# Interface mutations in a minibinder for mouse single-stranded DNA cytosine deaminase

A phenylalanine on one helix of the target, mouse single-stranded DNA cytosine deaminase, stood out at the modelled site, where the first and third helices of an 80-residue minibinder closed around it. Nearby, the target offered a β-sheet with basic side chains and an edge that paired with the binder's strand.

Target sequence: MDSLLMKQKKFLYHFKNVRWAKGRHETYLCYVVKRRDSATSCSLDFGHLRNKSGCHVELLFLRYISDWDLDPGRCYRVTWFTSWSPCYDCARHVAEFLRWNPNLSLRIFTARLYFCEDRKAEPEGLRRLHRAGVQIGIMTFKDYFYCWNTFVENRERTFKAWEGLHENSVRLTRQLRRILLPLYEVDDLRDAFRMLGF

Starting binder: GSRRVDFNKSSYTPREIKLFFNFILLDFREMFEFAGGGSESEFFRRFKEYLKRQARAFFPNEPSDYLDSLIEEFLKDLKQ

Here is the predicted structure of the unmutated complex.
């Protein structure tokens, strides 16, 4: 039987933003899809995914949402909460998917930034998503609180932050800001984005 | 699988109403930051008022004092 809710230990293990999370190889993706129908009517679909059979969770989501038979006359707002930020290849596919589906918007809040220093592509993947209009941020306490209440089998226990949650979130946010808004890289962005103010 | 929640019923459980508050929190946080943010106390002051308006609009058949009590419970948990 498929569970729509994540077990408490599973959520905490995969989403904790501690420095010692580097051995966690699976990525979990919690999603909310909001369909805007009218001022007083909306539909919310939510669930979670994890990597399976060598397919990254971001691409699994794209297949999932493709099966929805999306109505081009409706706007869909998608929010992701991910345990790791996307790799370059996934970021590229997501950006392309959004280009072909302009009625779908995406925002991503991630617990941890996935880097491979030997592959300088991951920061550029995040920049590509940002240029495609994707809001990208680091999960804060309010995001963890939200996820706990929405995606976790919490047995009515209130979410409790772990030691260092806030400090690590701030550190990661500064790192992400440096990746997305490099004010000193004229040859990369400034000349290509004449109207954007970089 | 995913779960779908539609806010078009005549009555709701407390869990469904609190789930609505969660979805409002996500939208409001983005709006608050876009407007320039502010102090934590300003966040909760504005969020509470926004929640009251949204809850009354989406749950017109629920008594206002009941909705207000669920909002206070939710805010207490969020403030920790």
């Amino acid at each position: 039987m498929d569970s729509l809710l994540m077990k408490q230990k599973k959520f905490l293990y995969h989403f904790k933003n501690v420095r010692w999370a580097k051995g966690r190889h699976e990525t979990y993706l919690c999603y909310v899809v909001k369909r805007r129908d009218s001022a007083t009517s909306c539909s919310l679909d939510f669930g979670h995914l994890r990597n399976k059979s060598g397919c990254h969770v971001e691409l699994l989501f794209l297949r999932y949402i493709s099966d929805w038979d999306l109505d081009p006359g409706r706007c869909y707002r998608v929010t992701w909460f991910t345990s790791w930020s996307p790799c370059y290849d996934c970021a590229r596919h997501v950006a392309e998917f959004l280009r072909w589906n302009p009625n779908l918007s995406l925002r991503i809040f991630t617990a941890r930034l996935y880097f491979c220093e030997d592959r300088k592509a991951e920061p550029e993947g995040l920049r590509r998503l940002h240029r495609a209009g994707v809001q990208i941020g680091i999960m804060t306490f309010k995001d963890y609180f939200y996820c706990w209440n929405t995606f976790v089998e919490n047995r009515e226990r209130t979410f409790k932050a772990w030691e260092g949650l806030h400090e690590n979130s701030v550190r990661l946010t500064r790192q992400l800001r440096r990746i997305l808004l490099p004010l000193y890289e004229v040859d990369d962005l400034r000349d290509a984005f004449r109207m954007l103010g970089f | 699988g995913s779960r779908r929640v539609d806010f078009n019923k005549s009555s709701y459980t407390p869990r469904e109403i609190k789930l609505f508050f969660n979805f409002i929190l996500l939208d409001f946080r983005e709006m608050f930051e876009f407007a320039g943010g502010g102090s934590e106390s300003e966040f909760f002051r504005r969020f509470k008022e926004y929640l009251k308006r949204q809850a009354r609009a989406f749950f017109p058949n629920e008594p206002s004092d009941y909705l207000d009590s669920l909002i206070e419970e939710f805010l207490k948990d969020l403030k920790q």

All structures and binding outcomes were predicted by computation, and none was measured. Each step mutated the best design so far, called the template, and was compared with it. Mutations always refer to the binder.

## The first helix and its neighbours

In step 1, L26→D/E40→W was predicted to make the complex form less readily, though with some doubt, and was not kept. Binder L26, on the first helix, had rested against target T79, F81, R107 and Y146. Aspartate still touched Y146 but exchanged the other packing for salt bridges with target R77 and R107. On the second helix, W40 only grazed target K142, with which E40 had formed a salt bridge. Either loss could have outweighed the new charge pairs.

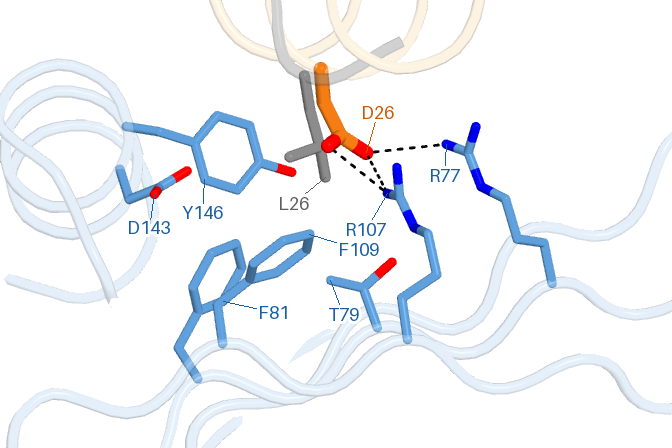
L26→D near target R77, F81, R107 and Y146, with the old side chain gray, the new one orange and target residues blue. Throughout, dashed lines are the polar contacts of just the one model drawn; only those that persist from model to model count as bonds in the text.

In step 2, the expected effect of N22→L on affinity was strongly beneficial. The asparagine, on the first helix, had touched target Y146 and N149 and hydrogen-bonded to N149 and T150. Leucine gave up those bonds and lay against target F145, Y146 and N149, while binder R15 and K18 gained hydrogen bonds to N149. A nonpolar side chain probably suited this aromatic patch because it could be buried without the cost of stripping water from an amide. This variant became the template.

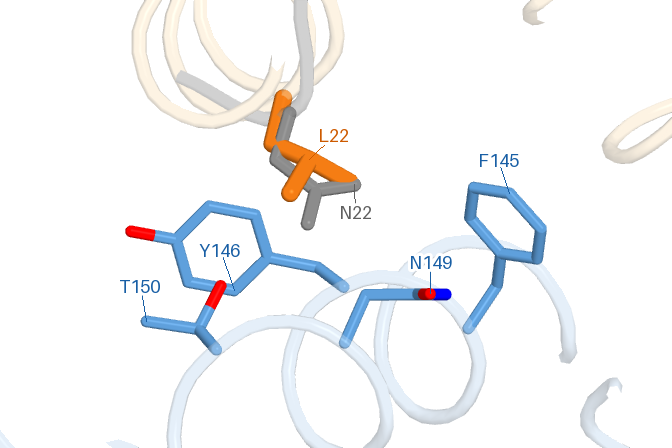
N22→L beside target F145, Y146, N149 and T150.

In step 3, L19→Y/R29→H/L78→F appeared to impair modelled binding and was set aside. Binder Y19 reached target T150 as well as F46, and F78, on the third helix, added target F141 and K142 to its contact with F145. Binder H29 leaned on target K142 but lacked the arginine's hydrogen bond to T140 and salt bridge with D143. Wider aromatic contact thus brought no net benefit, although no single mutation could be blamed.

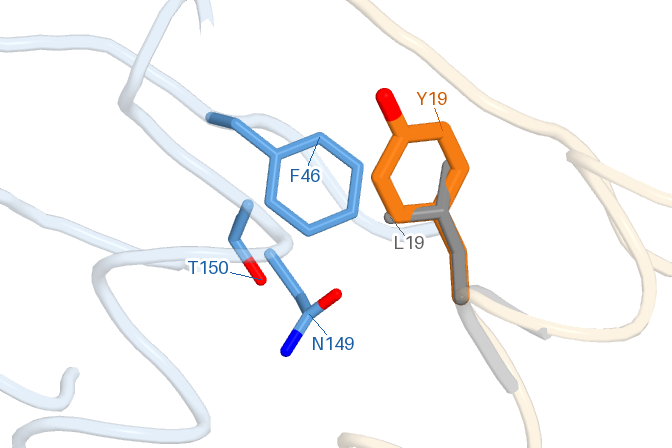
L19→Y with target F46, N149 and T150.

## The paired strand and the flanking helices

For predicted binding, D6→L/F43→Q/D77→M in step 4 was strongly detrimental, and the template stood. Binder L6 settled against target S43, which the aspartate had only brushed. Binder Q43 replaced aromatic packing on target K142 with a hydrogen bond, and M77 made only slight contact with target F145, where D77 had packed. Binder R15 and K18 also lost their hydrogen bonds to target N149. A looser fit along that target helix may explain the decline.

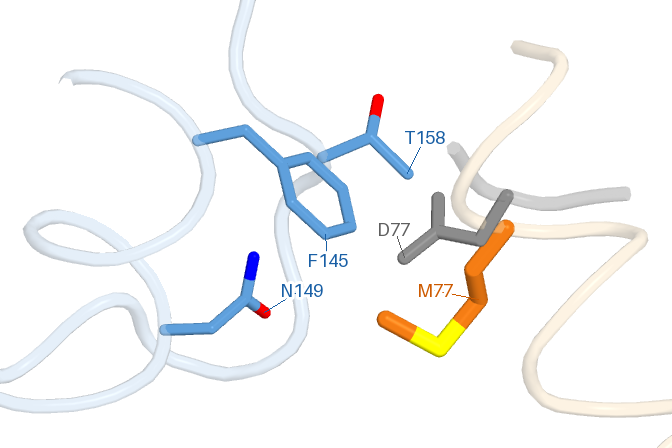
D77→M near target F145, N149 and T158.

Step 5 introduced F7→W/Q80→A; relative to the template, computed binding deteriorated sharply. Binder F7 had paired with the backbone of target C42 and nestled against C42 and L44, while the terminal Q80 had hydrogen-bonded to the backbone of target F159. The variant could not be placed reliably on the target and was dropped. Tryptophan may have been too bulky for the sheet edge, but no dependable new contacts were available to support this.

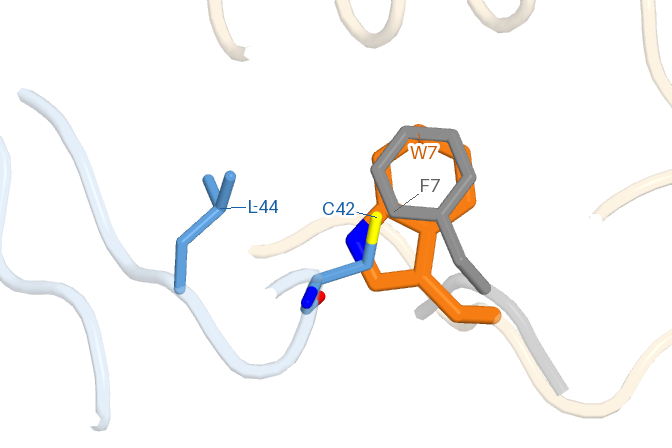
F7→W beside target C42 and L44, with the old binder superimposed on the new pose.

In step 6, A57→T was predicted to bind about as well as the template and was not adopted. Threonine, on the second helix, rested against T40 in a target loop that alanine had scarcely reached. Other contacts shifted both ways, including loss of the salt bridge between binder D27 and target K34.

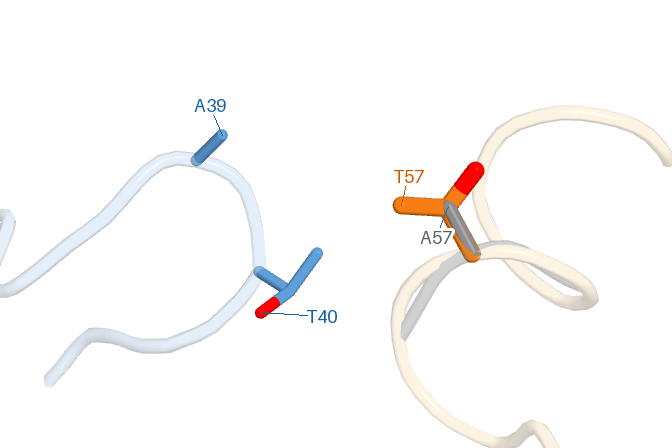
A57→T next to target A39 and T40.

With R3→N/S41→E in step 7, the complex was expected to form slightly more readily, and both mutations entered the template. Binder N3 preserved the backbone hydrogen bond to target F46, an interaction that needs no particular side chain. Binder position 41, on the second helix, had no persistent target contact before or after. Binder R15 gained a hydrogen bond to the backbone of target T150, but contacts at the mutated sites did not explain the improvement.

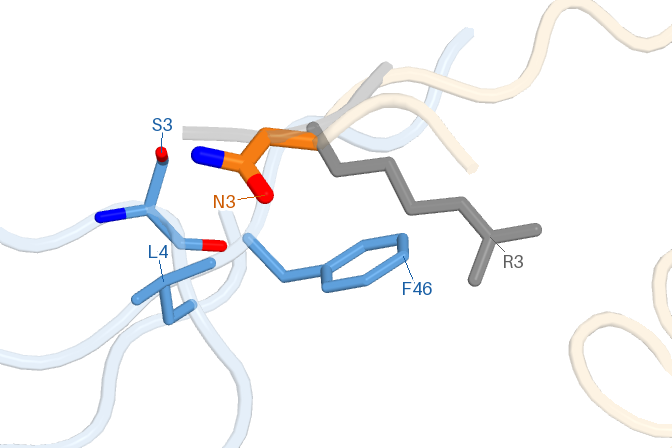
R3→N with target S3, L4 and F46.

In step 8, essentially no effect on affinity was expected from R29→E/A57→H, which was not carried forward. Binder E29 kept the hydrogen bond to target T140 and lay against K142, but placed a negative charge near target D143, formerly a salt-bridge partner. Binder H57 made fuller contact with target T40. Added packing may have offset the repulsion, or neither site may have mattered much.

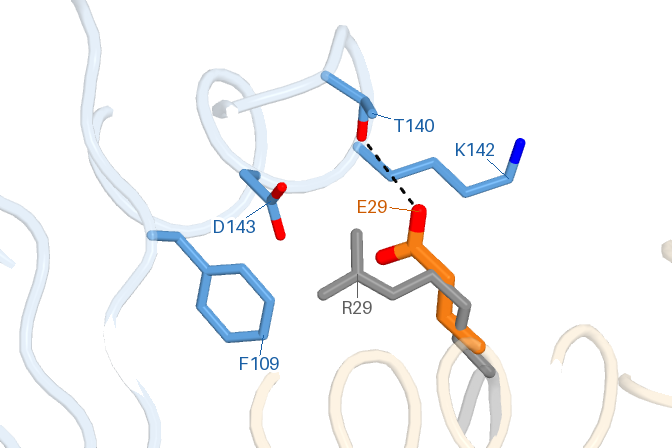
R29→E among target F109, T140, K142 and D143.

In step 9, V5→M/F43→Y appeared to weaken predicted binding and was rejected. Binder M5 maintained backbone pairing with target L44 but lost the valine's contact with target F46, whereas Y43 sat against target K142 as phenylalanine had. Hydrogen bonds from binder R15 and K18 to the target helix also disappeared. The β-branched valine plausibly suited the strand better, though its contribution was not isolated.

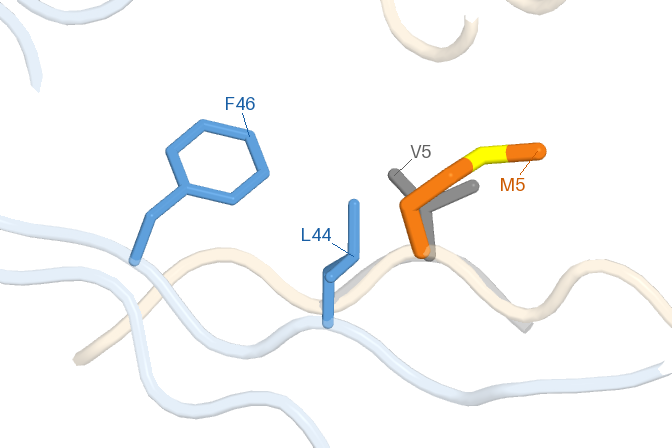
V5→M beside target L44 and F46.

As far as modelled binding went, L22→H/F58→E/D77→L in step 10 was highly detrimental, leaving the template unchanged. Binder L22 had covered target F145, Y146 and N149, F58 had rested on target T40 and S41, and D77 had touched target F145 and T158. No trustworthy arrangement of the new complex emerged. Making two hydrophobic contact residues polar was a plausible cause, consistent with the earlier benefit of leucine at position 22.

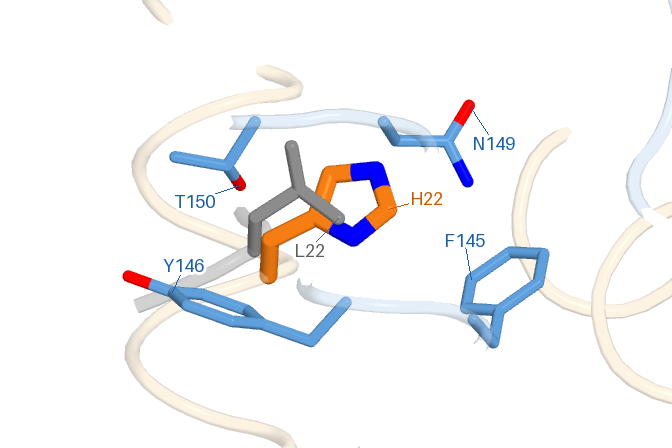
L22→H with target F145, Y146, N149 and T150.

## The sheet face and the rim of the site

Step 11 tested F23→D alone; against the template, predicted binding deteriorated slightly, and the variant was not retained. Binder F23, on the first helix, had lain across target V32, K34 and L44. Aspartate lost V32 but kept the others and formed a salt bridge with K34. That charge pair may have repaid much of the lost hydrophobic contact.

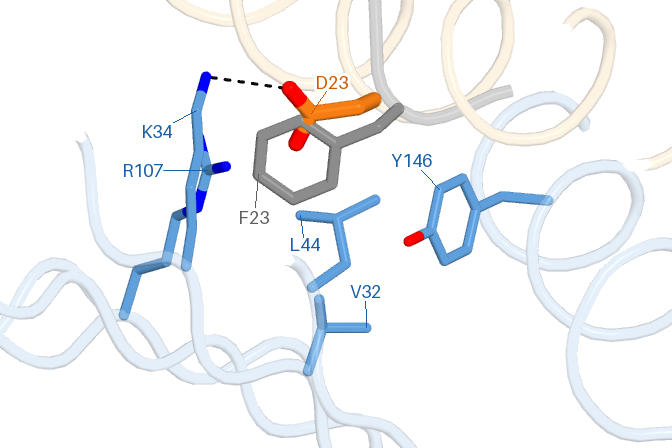
F23→D facing target V32, K34 and L44.

In step 12, F23→D/K79→R was predicted to bind far worse than the template and was discarded. Binder D23 again paired with target K34, but no longer packed against V32 or L44. Binder position 79 had no lasting target contact as either residue. Along the strand, binder N3 lost its backbone bond to target F46, and binder R4 and F7 lost packing on target D45 and C42, respectively. This suggested a disturbed strand, although the contacts did not show why so conservative an additional mutation would cause it.

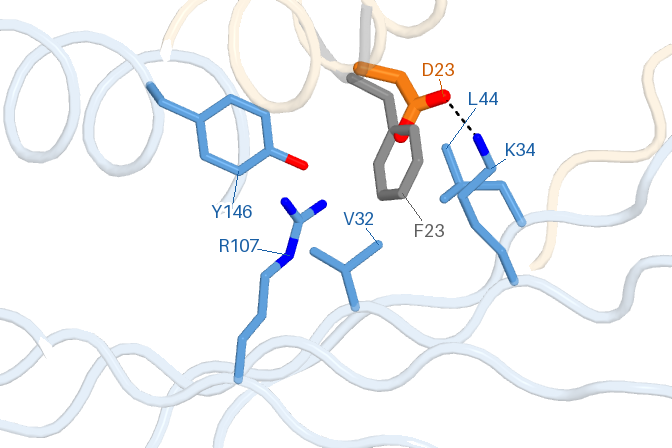
F23→D in the variant also carrying K79→R, near target V32, K34 and L44.

With Q80→V in step 13, the complex was computed to form less readily, so glutamine stayed. It had packed against target F141 and hydrogen-bonded to the backbone of F159. Valine, shorter and without a polar side-chain group, merely skimmed F141. The amide therefore probably helped to fasten the binder's C terminus.

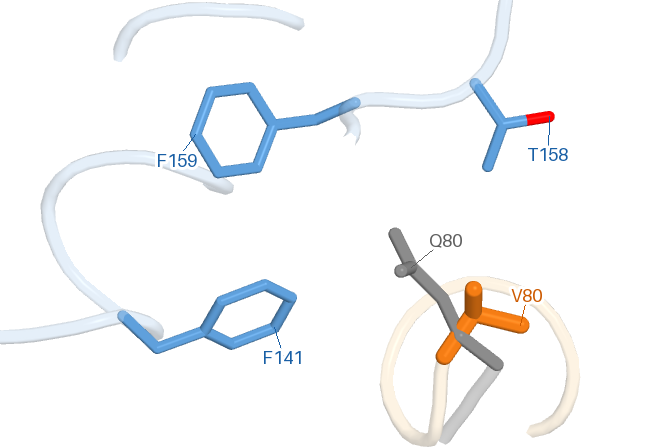
Q80→V near target F141, T158 and F159.

In step 14, the predicted effect of F23→D/R29→T/R46→L on affinity was slightly beneficial, and this variant became the template. Binder D23 again traded contact with target V32 for a salt bridge with K34, while still touching L44. Binder T29 gave up the arginine's bonds to target T140 and D143 and only brushed K142. Binder position 46, on the second helix, remained without a stable target contact. Because F23→D alone had been slightly unfavorable, the gain presumably depended on one or both accompanying mutations, in a way the contacts did not reveal.

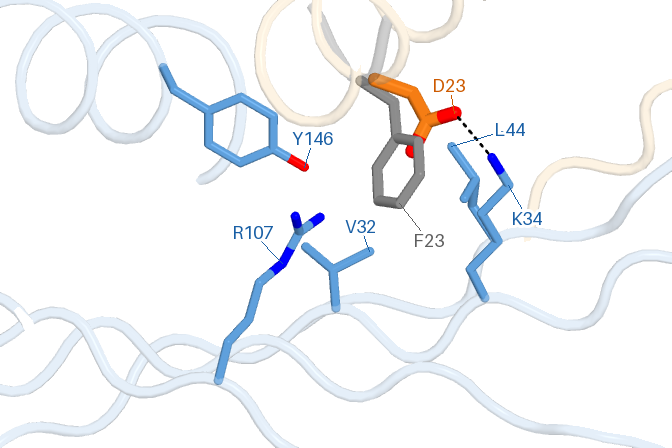
F23→D in the variant also carrying R29→T/R46→L, near target V32, K34 and L44.

In step 15, F43→W appeared to have little or no effect on modelled binding and was not kept. Tryptophan lay against target K142 as phenylalanine had, suggesting that either ring could cover the lysine's aliphatic stem. Added strand contacts, including a salt bridge from binder R4 to target D45, brought no evident advantage.

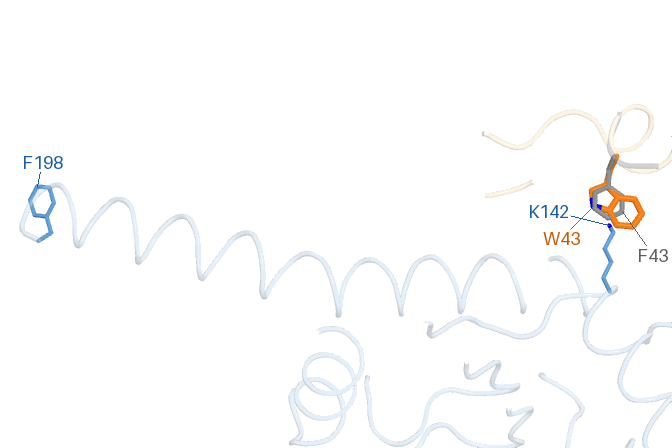
F43→W with target K142 and F198.

## The whole interface

The best design came from step 14 and carried R3→N/N22→L/F23→D/R29→T/S41→E/R46→L. Its interface was modelled with confidence, and it was predicted to bind far better than the starting binder.

Final binder: GSNRVDFNKSSYTPREIKLFFLDILLDFTEMFEFAGGGSEEEFFRLFKEYLKRQARAFFPNEPSDYLDSLIEEFLKDLKQ

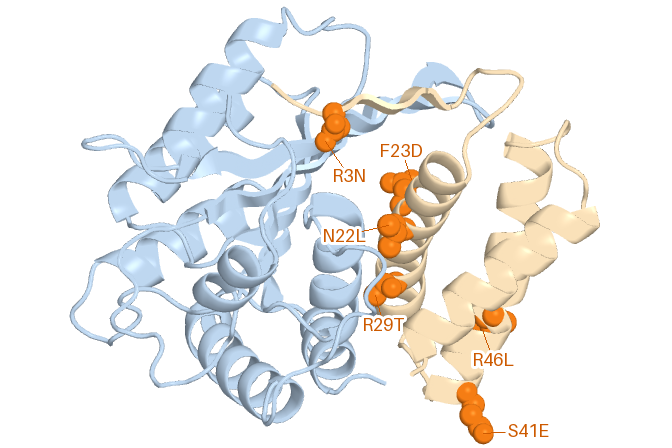
The final complex, with the target pale blue, the binder pale orange and side chains that differ from the start shown as orange spheres.

The predictions most clearly favored a nonpolar side chain, leucine, at binder position 22, against target F145 and Y146. Binder L25, L26, F74 and L78 extended this hydrophobic cover. The favored design also paired binder positions 3, 5 and 7 with the target's sheet edge, keeping valine at 5 and phenylalanine at 7. It placed an aromatic residue at 43 against target K142 and glutamine at 80 within reach of the backbone of target F159. Acidic binder residues at 23, 27 and 30 met the basic patch of target K34, R77 and R107, although aspartate at 23 was no gain by itself. Binder positions 3, 29 and 57 appeared comparatively tolerant.

The predictions disfavored valine at binder position 80. On the weaker evidence of combined mutations, they also argued against larger side chains at 5 and 7 and against strongly polar replacements at 26, 43 and 58.